# Interface edits in a minibinder for F-box and leucine rich repeat protein 13

The starting design is an 84-residue minibinder that rests a helix and a strand against F-box and leucine rich repeat protein 13 from Archelosauria, possibly a single domain of that protein. All structures and binding outcomes here are computer predictions, not measurements.

Target sequence: MFVTVFQRFCQGAKDLEYCDVSYCFQLTNETVKALAFNCRQLTSLNIAGCHKMTDLCIQYLSGVCHYLHFLDISGCVHLTDKTLKYLWKGCTQLRILKMLYCKNITKQAVLKYSVKLEKQEYNDADPPSWLGYDSAGSVLTLNKKSRPGSEKAKSLSQNENKEAT

Starting binder: GKPLKFITVTKELVVKLFGGSDDPAKLAEAVKKHGPDTVLKKLLENSKDMKNLPDDAKELIREFIKANIKSGRFSFLKLRMRPQ

Structure prediction before any mutation:
């Protein structure tokens, strides 16, 4: 099973500094716990689209990964303002934070906790359907959702959510 | 130094090898037709970053492929270790 093997891999990969597991729907708070506690040198983490994550994974991450410079939590629909408080307390070197489609993180909390960031991206829109799950974190049926082709991961968000729903 | 520096199962590589579409469901179906061992072999052969991966990294990629086939939705994986 991938999740179990990934957690075991982290135990042997103490020098992991960059981890992109975006859109890996199977990952949970326990995955981030294993990653964070074993790979404390982590500087960059992308868990965008990991829709099962709650504030608990950020509490784990921020408790031990104090060298984190980049974090992408876009589309983690269950995260709340507590996430920003945890990051503010524990990830004091964070420079870039992406929070697109984080509908349970308020603009007020972003303004309060993001003053030291070099770059932030935020919206509270519903996740676009082509991400594969809805605003409640329920996986969508994969039958007709055509997607925007130009997926350069970096430019993916802004143009795709003009819709409309 | 260490042999493991990168694990890179990127959209660009998977689309190049297995499909003309970046749609996750279509990619998962294309990958399913080959099976996880064939997909792993092609990924390793066509990525200069993953030429000499240790066995635990290869097993991680194999399980990643199996999970994406089972879910019907192909995602991507990129891991980098600090140089030693």
């Amino acid at each position: 099973m991938f999740v179990t093997v990934f957690q075991r891999f982290c135990q042997g990969a103490k020098d992991l500094e960059y981890c992109d597991v975006s859109y890996c729907f199977q990952l949970t708070n326990e995955t981030v716990k294993a990653l964070a506690f074993n790979c404390r040198q982590l500087t960059s983490l992308n868990i965008a689209g990991c829709h099962k994550m709650t504030d608990l994974c950020i509490q784990y991450l921020s408790g031990v990964c104090h060298y984190l410079h980049f974090l992408d939590i876009s589309g983690c629909v269950h995260l709340t303002d507590k996430t920003l408080k945890y990051l503010w307390k524990g990830c004091t070197q964070l420079r870039i934070l992406k929070m697109l489609y984080c509908k349970n993180i308020t603009k007020q909390a972003v303004l309060k906790y993001s003053v030291k960031l070099e770059k932030q991206e935020y919206n509270d829109a519903d996740p676009p359907s082509w991400l594969g799950y809805d605003s409640a974190g329920s996986v969508l049926t994969l039958n007709k959702k055509s997607r925007p082709g130009s997926e350069k991961a970096k430019s993916l968000s802004q143009n795709e959510n003009k819709e409309a729903t | 130094g260490k042999p493991l520096k990168f694990i890179t199962v990127t959209k660009e590589l998977v689309v190049k090898l297995f499909g003309g579409s970046d749609d996750p469901a279509k990619l998962a179906e294309a990958v399913k037709k080959h099976g996880p061992d064939t997909v792993l072999k092609k990924l390793l052969e066509n990525s200069k970053d993953m030429k000499n991966l240790p066995d635990d990294a290869k097993e991680l990629i194999r399980e990643f492929i199996k999970a994406n086939i089972k879910s019907g939705r192909f995602s991507f994986l990129k891991l980098r270790m600090r140089p030693q």

The binder's fourth helix, including Leu60, Glu63 and Phe64, covers a hydrophobic helical face formed by target Phe2, Val5, Phe6 and Phe9. Its second strand pairs with the target strand around Tyr18 and places binder Leu79 against target Phe6, Phe9, Leu16 and Cys19. In the intervening loop, binder Arg73 reaches target Phe25 and Leu131.

## Variant 1

With p.Leu4Thr, p.Lys11Leu and p.Arg73Gln, predicted affinity decreases. Gln73 still lies against target Phe25 but loses arginine's hydrogen bond to the target Leu131 backbone. The other edited sites have little target contact, so the shorter, uncharged glutamine is a plausible cause.

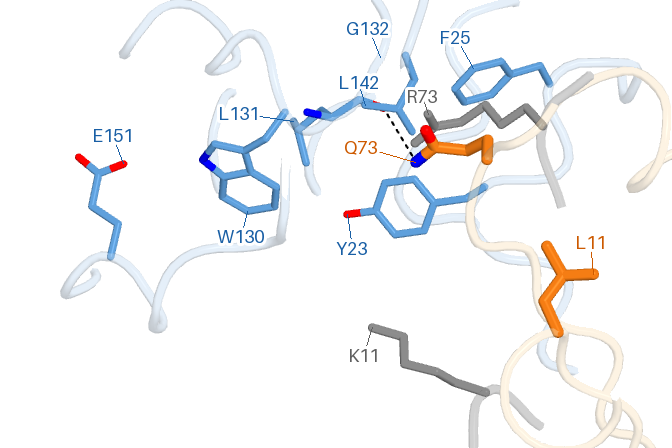
Edits p.Arg73Gln and p.Lys11Leu with target Phe25, Leu131 and Glu151, showing old side chains in gray, new ones in orange and target residues in blue. Throughout, dashed lines are the polar contacts of just the one model drawn; some don't hold up in repeat predictions, and the text doesn't count them.

## Variant 2

Predicted affinity decreases after p.Leu60Ile, p.Phe64Leu and p.Pro83Asp. Ile60 no longer reaches target Phe6, while Leu64 retains contact with target Phe2. Isoleucine branches nearer the backbone than leucine and may fill this aromatic surface less well.

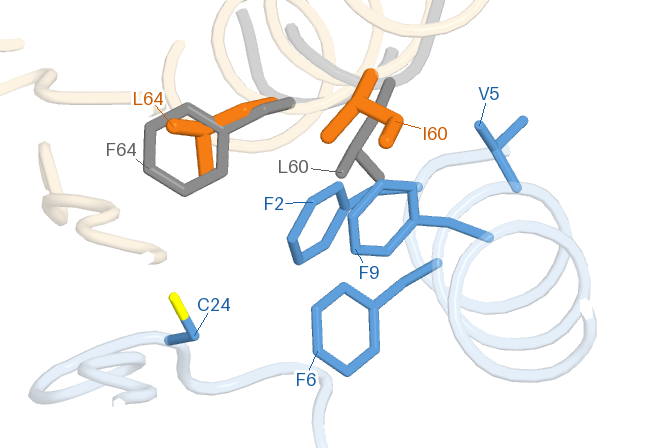
Edits p.Leu60Ile and p.Phe64Leu with target Phe2, Val5, Phe6 and Phe9.

## Variant 3

The edits p.Asp22Glu, p.Glu63Pro and p.Leu79Val bring a large decrease in predicted affinity. No reliable binding pose emerges. Proline could distort the helix where binder Glu63 met target Met1, Phe2 and Val5, and valine may be too short for the hydrophobic site of binder Leu79.

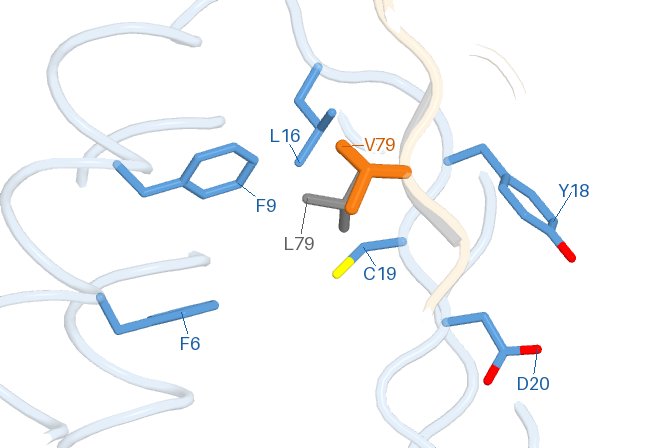
Edit p.Leu79Val with target Phe6, Phe9, Leu16 and Cys19.

## Variant 4

With p.Phe6Val, p.Phe76His and p.Lys78Arg, predicted affinity increases. Where phenylalanine only grazed the target, His76 forms backbone and side-chain hydrogen bonds with target Ser22. Arg78 preserves the strand pairing and adds packing against target Asp20, while binder Val6 makes no lasting contact. A better fit along this polar edge may explain the gain, although no edit is tested alone. This variant becomes the best design so far.

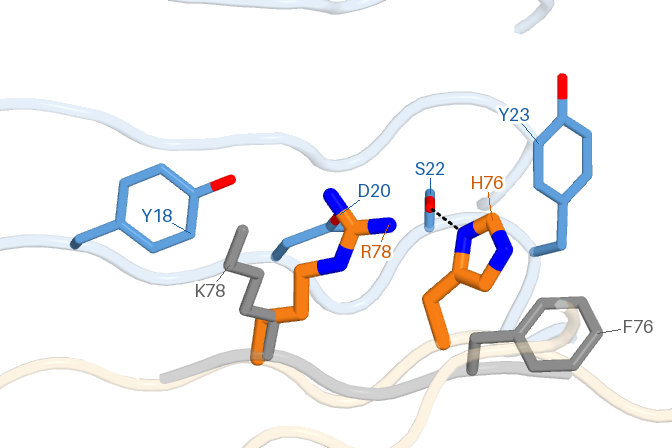
Edits p.Phe76His and p.Lys78Arg with target Tyr18, Asp20 and Ser22.

## Variant 5

Combining p.Glu59Gln, p.Leu60Ser and p.Arg73Lys decreases predicted affinity sharply. Small, polar Ser60 only skims the hydrophobic face that leucine covered, probably the main cost. Gln59 also gives up a salt bridge to target Arg8, whereas Lys73 stays against target Phe25.

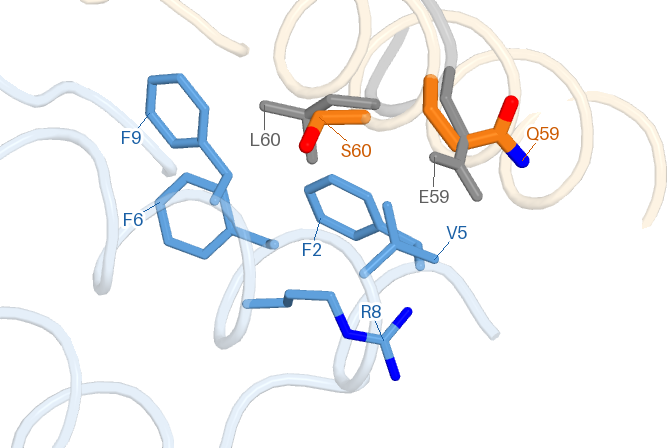
Edits p.Leu60Ser and p.Glu59Gln with target Phe2, Val5, Phe6, Arg8 and Phe9.

## Variant 6

Predicted affinity decreases steeply with p.Asp23Gln, p.Phe64Met and p.Leu77His. The binder's placement becomes uncertain, so new contacts cannot be read. Methionine removes the ring that met target Phe2, and histidine brings polarity to a strand position bordering target Phe2, Phe6 and Val21. Either could unsettle the hydrophobic packing.

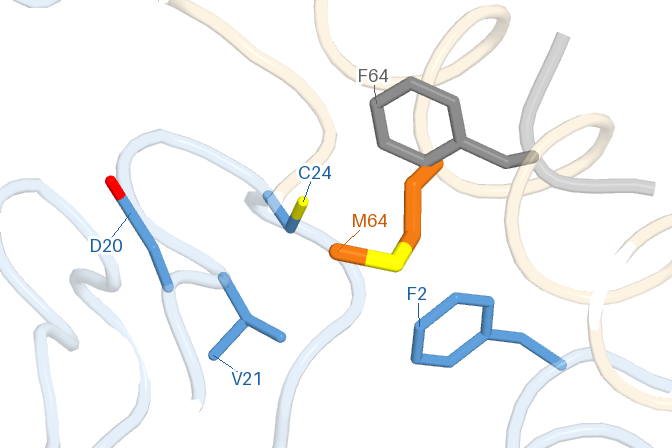
Edit p.Phe64Met with target Phe2, Val21 and Cys24.

## Variant 7

The edits p.Lys11Pro, p.Val15Ala and p.Phe74Met increase predicted affinity. None of these positions holds a stable target contact before or after. Elsewhere, binder Arg78 gains a hydrogen bond to target Tyr18, and binder Glu59 loses its salt bridge to target Arg8. The contacts do not clearly explain the gain, which may be indirect. This variant is now the best design so far.

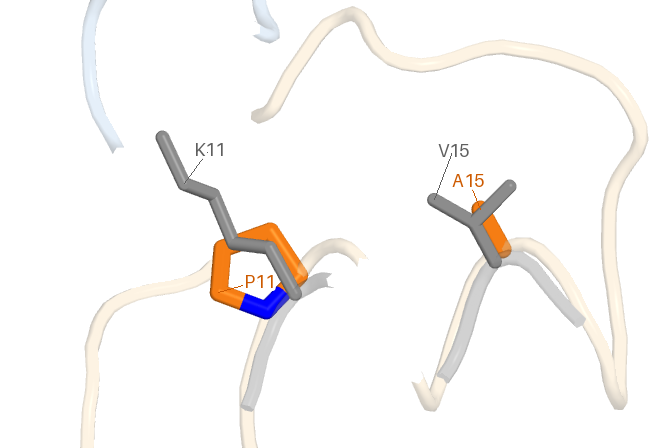
Edits p.Lys11Pro and p.Val15Ala, with no target residue close enough to draw.

## Variant 8

Predicted affinity is essentially unchanged by p.Thr8Asp, p.Glu29Ala and p.Lys70Glu. Neither the old nor the new side chains engage the target, which probably explains why these charge changes are tolerated. The edits are not kept.

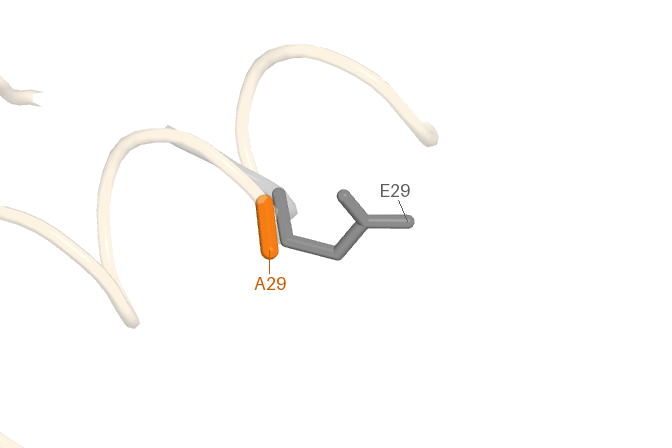
Edit p.Glu29Ala, with no target residue close enough to draw.

## Variant 9

With p.Gly72Asp, p.Arg73Asp and p.Arg78Asn, predicted affinity decreases greatly. The binder shifts, and Asp73 loses the hydrogen bond to target Leu131 and most contact with target Phe25. Asn78 bonds to target Ser22 but gives up target Tyr18, along with the salt bridge and backbone pairing to target Asp20. Shortening both arginines probably loosens this end of the interface.

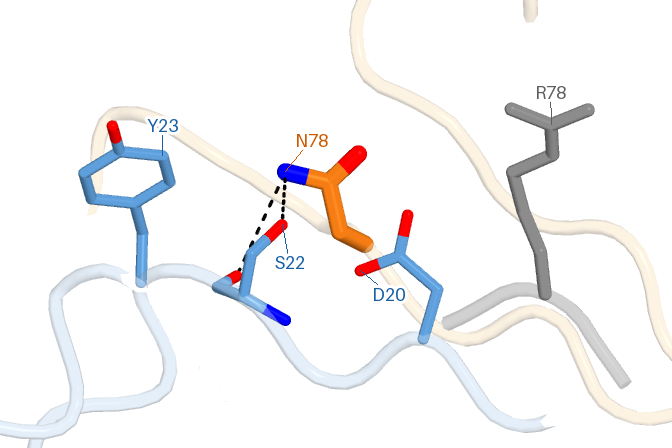
Edit p.Arg78Asn with target Asp20, Ser22 and Tyr23, the old binder laid onto the new pose.

## Variant 10

A large decrease in predicted affinity follows p.Leu60Phe, p.Arg78Ala and p.Met81Arg. Phe60 meets the same target residues as leucine, though its bulk may fit differently. Ala78 retains only the backbone bond to target Asp20. Arg81 trades packing on target Ala13 and Leu16 for a salt bridge to target Asp15, which apparently cannot offset the combined losses.

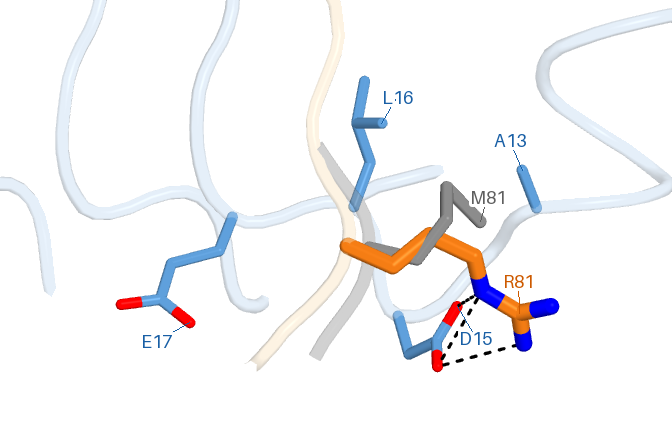
Edit p.Met81Arg with target Ala13, Asp15 and Leu16.

## Variant 11

The edits p.Asp56Glu, p.Leu60Gln and p.Leu79Tyr decrease predicted affinity sharply. The model finds no dependable arrangement for the complex. All the replaced residues lay against target Phe9. Glutamine is likely too polar for the hydrophobic face, and tyrosine may crowd the site beside target Leu16 and Cys19.

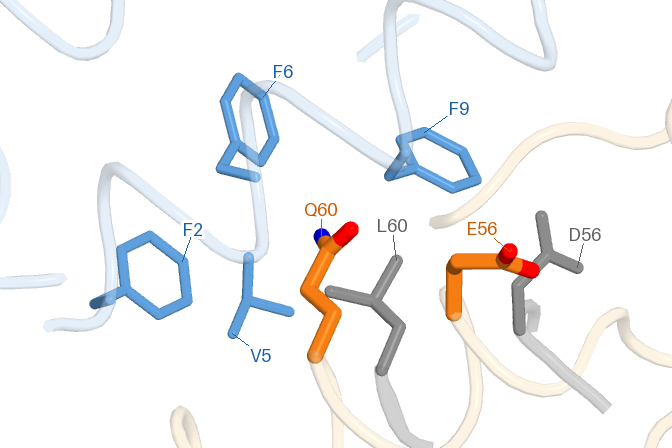
Edits p.Leu60Gln and p.Asp56Glu with target Phe2, Val5, Phe6 and Phe9.

## Variant 12

With p.Leu4Ile, p.Asp22Leu and p.Ala57Ser, predicted affinity stays about level. Ile4 loses leucine's contact with target Phe9, and binder Arg82 lets go of target Asp15, suggesting that these peripheral contacts are dispensable. Ser57, like alanine, only brushes target Phe9. The edits are not carried forward.

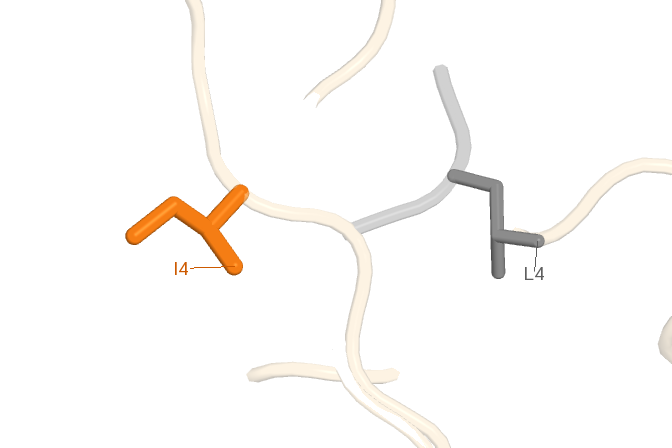
Edit p.Leu4Ile, with the old binder laid onto the new pose and no target residue close enough to draw.

## Variant 13

Predicted affinity decreases greatly with p.Leu4Tyr, p.Leu60Ile and p.Ser75Gln. Ile60 loses target Phe2 and Phe6, and Tyr4 hardly reaches target Phe9, while Gln75 retains target Tyr23 and Cys24. As in variant 2, isoleucine covers less of the target helix, suggesting that shape matters as well as hydrophobicity.

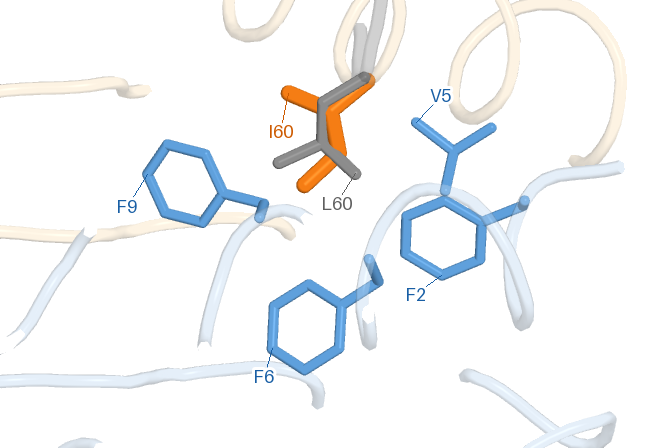
Edit p.Leu60Ile with target Phe2, Val5, Phe6 and Phe9.

## Variant 14

Together, p.Asp23Tyr, p.Gly72Lys and p.Arg78Ile decrease predicted affinity. Ile78 preserves packing and strand pairing but cannot form arginine's hydrogen bond to target Tyr18 or its salt bridge to target Asp20. Lys72 newly meets target Leu142. Either the lost polar contacts or the removal of a flexible loop glycine could contribute.

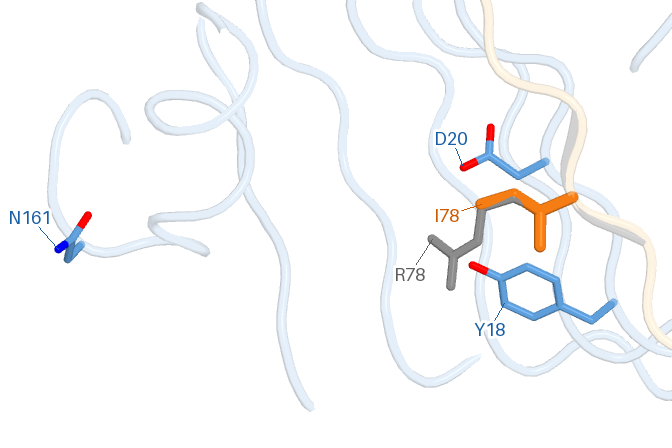
Edit p.Arg78Ile with target Tyr18 and Asp20.

## Variant 15

After p.Arg73Asp, p.His76Phe and p.Arg78Asn, predicted affinity shows a large decrease. Asp73 leaves target Phe25 and Leu131 for a salt bridge with target Arg147. Phe76 keeps only its backbone bond to target Ser22, and Asn78 offers target Asp20 a hydrogen bond in place of a salt bridge. The same arginine replacements appear in variant 9, implicating the pair without separating them.

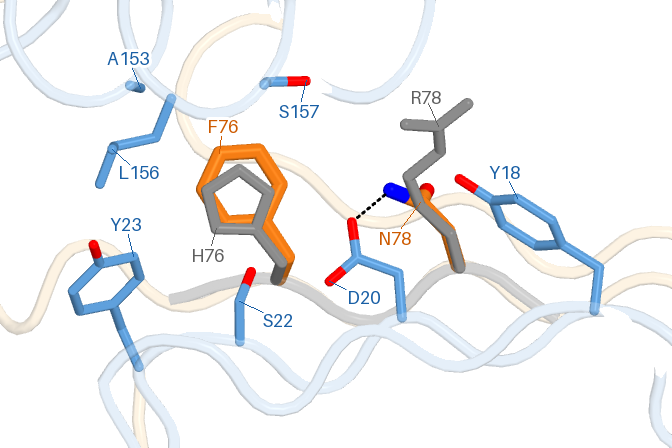
Edits p.His76Phe and p.Arg78Asn with target Tyr18, Asp20, Ser22 and Tyr23.

## Variant 16

The edits p.Asp56Ile, p.His76Tyr and p.Arg80His leave predicted affinity much the same. Ile56 stays on target Phe9, and Tyr76 keeps the backbone bond and packing with target Ser22. His80 loses the salt bridge to target Glu17 but preserves strand pairing, which may matter more here. The edits are not retained.

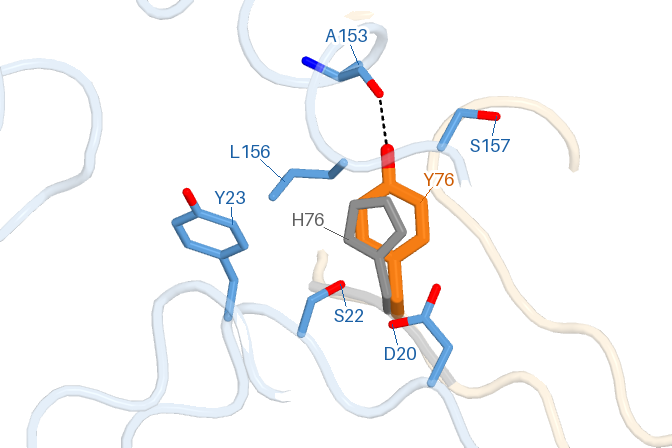
Edit p.His76Tyr with target Asp20, Ser22 and Tyr23.

## Variant 17

Predicted affinity decreases with p.Phe64Tyr, p.Arg78Asp and p.Leu79Ile. Tyr64 remains on target Phe2, but Ile79 loses target Cys19. Asp78 keeps the backbone pairing while replacing attraction to target Asp20 with a like charge. Both strand edits are plausible contributors.

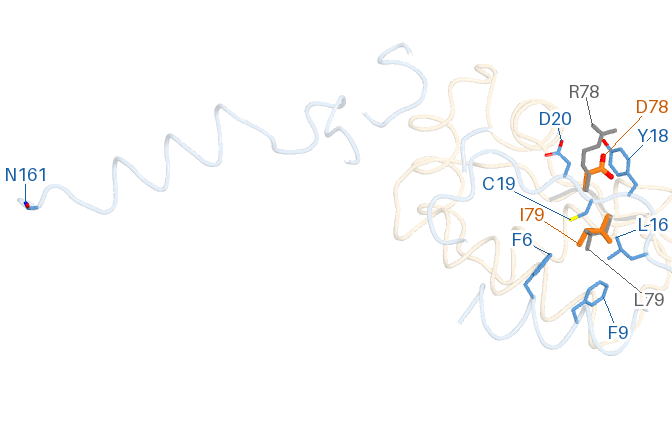
Edits p.Leu79Ile and p.Arg78Asp with target Phe9, Leu16, Tyr18, Cys19 and Asp20.

## Variant 18

With p.Glu59Gly, p.Arg78Tyr and p.Arg82Leu, predicted affinity changes little. Gly59 loses target Val5, and Leu82 keeps its packing without the hydrogen bond to target Gln41. Tyr78 retains the backbone bond and lies against target Tyr18. The salt bridge to target Asp20 thus appears replaceable, perhaps by aromatic packing. The edits are not adopted.

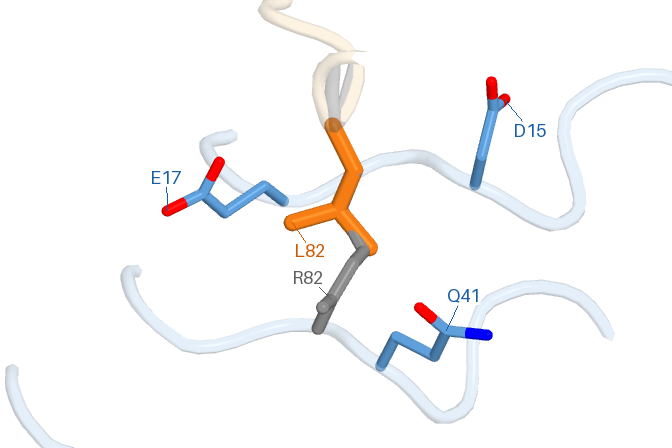
Edit p.Arg82Leu with target Asp15, Glu17 and Gln41.

## Final design and what the target favors

The best design overall is variant 7, which carries p.Phe6Val, p.Lys11Pro, p.Val15Ala, p.Phe74Met, p.Phe76His and p.Lys78Arg. Its predicted affinity exceeds that of the start, and its interface is modelled with confidence.

Final binder: GKPLKVITVTPELVAKLFGGSDDPAKLAEAVKKHGPDTVLKKLLENSKDMKNLPDDAKELIREFIKANIKSGRMSHLRLRMRPQ

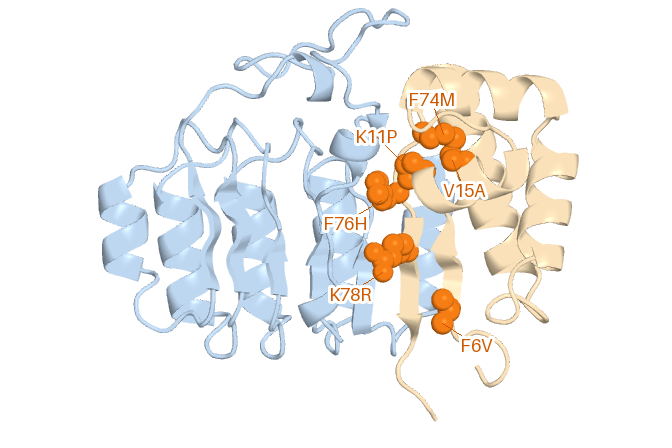
The final complex, with the target in pale blue, the binder in pale orange and side chains that differ from the start as orange spheres.

The predictions favor a closely fitted hydrophobic core: binder Leu60 across target Phe2, Val5, Phe6 and Phe9, binder Phe64 on target Phe2, and binder Leu79 against target Phe9, Leu16 and Cys19. Every variant altering these binder positions fares worse, though always alongside other edits. Binder Met81 extends the nonpolar packing to target Ala13 and Leu16.

Beside this core, the predictions favor backbone pairing from binder positions 76, 78 and 80 to target Ser22, Asp20, Tyr18 and Glu17. Histidine or tyrosine suits binder position 76, and arginine or tyrosine suits 78. Binder Arg73 supplies the reach to target Phe25 and Leu131, while side chains at binder positions 56, 59, 80 and 82 appear more forgiving.

The changes the predictions disfavor are polar, beta-branched or bulkier replacements for the core leucines, short or acidic side chains at binder positions 73 and 78, and probably proline within the interface helix.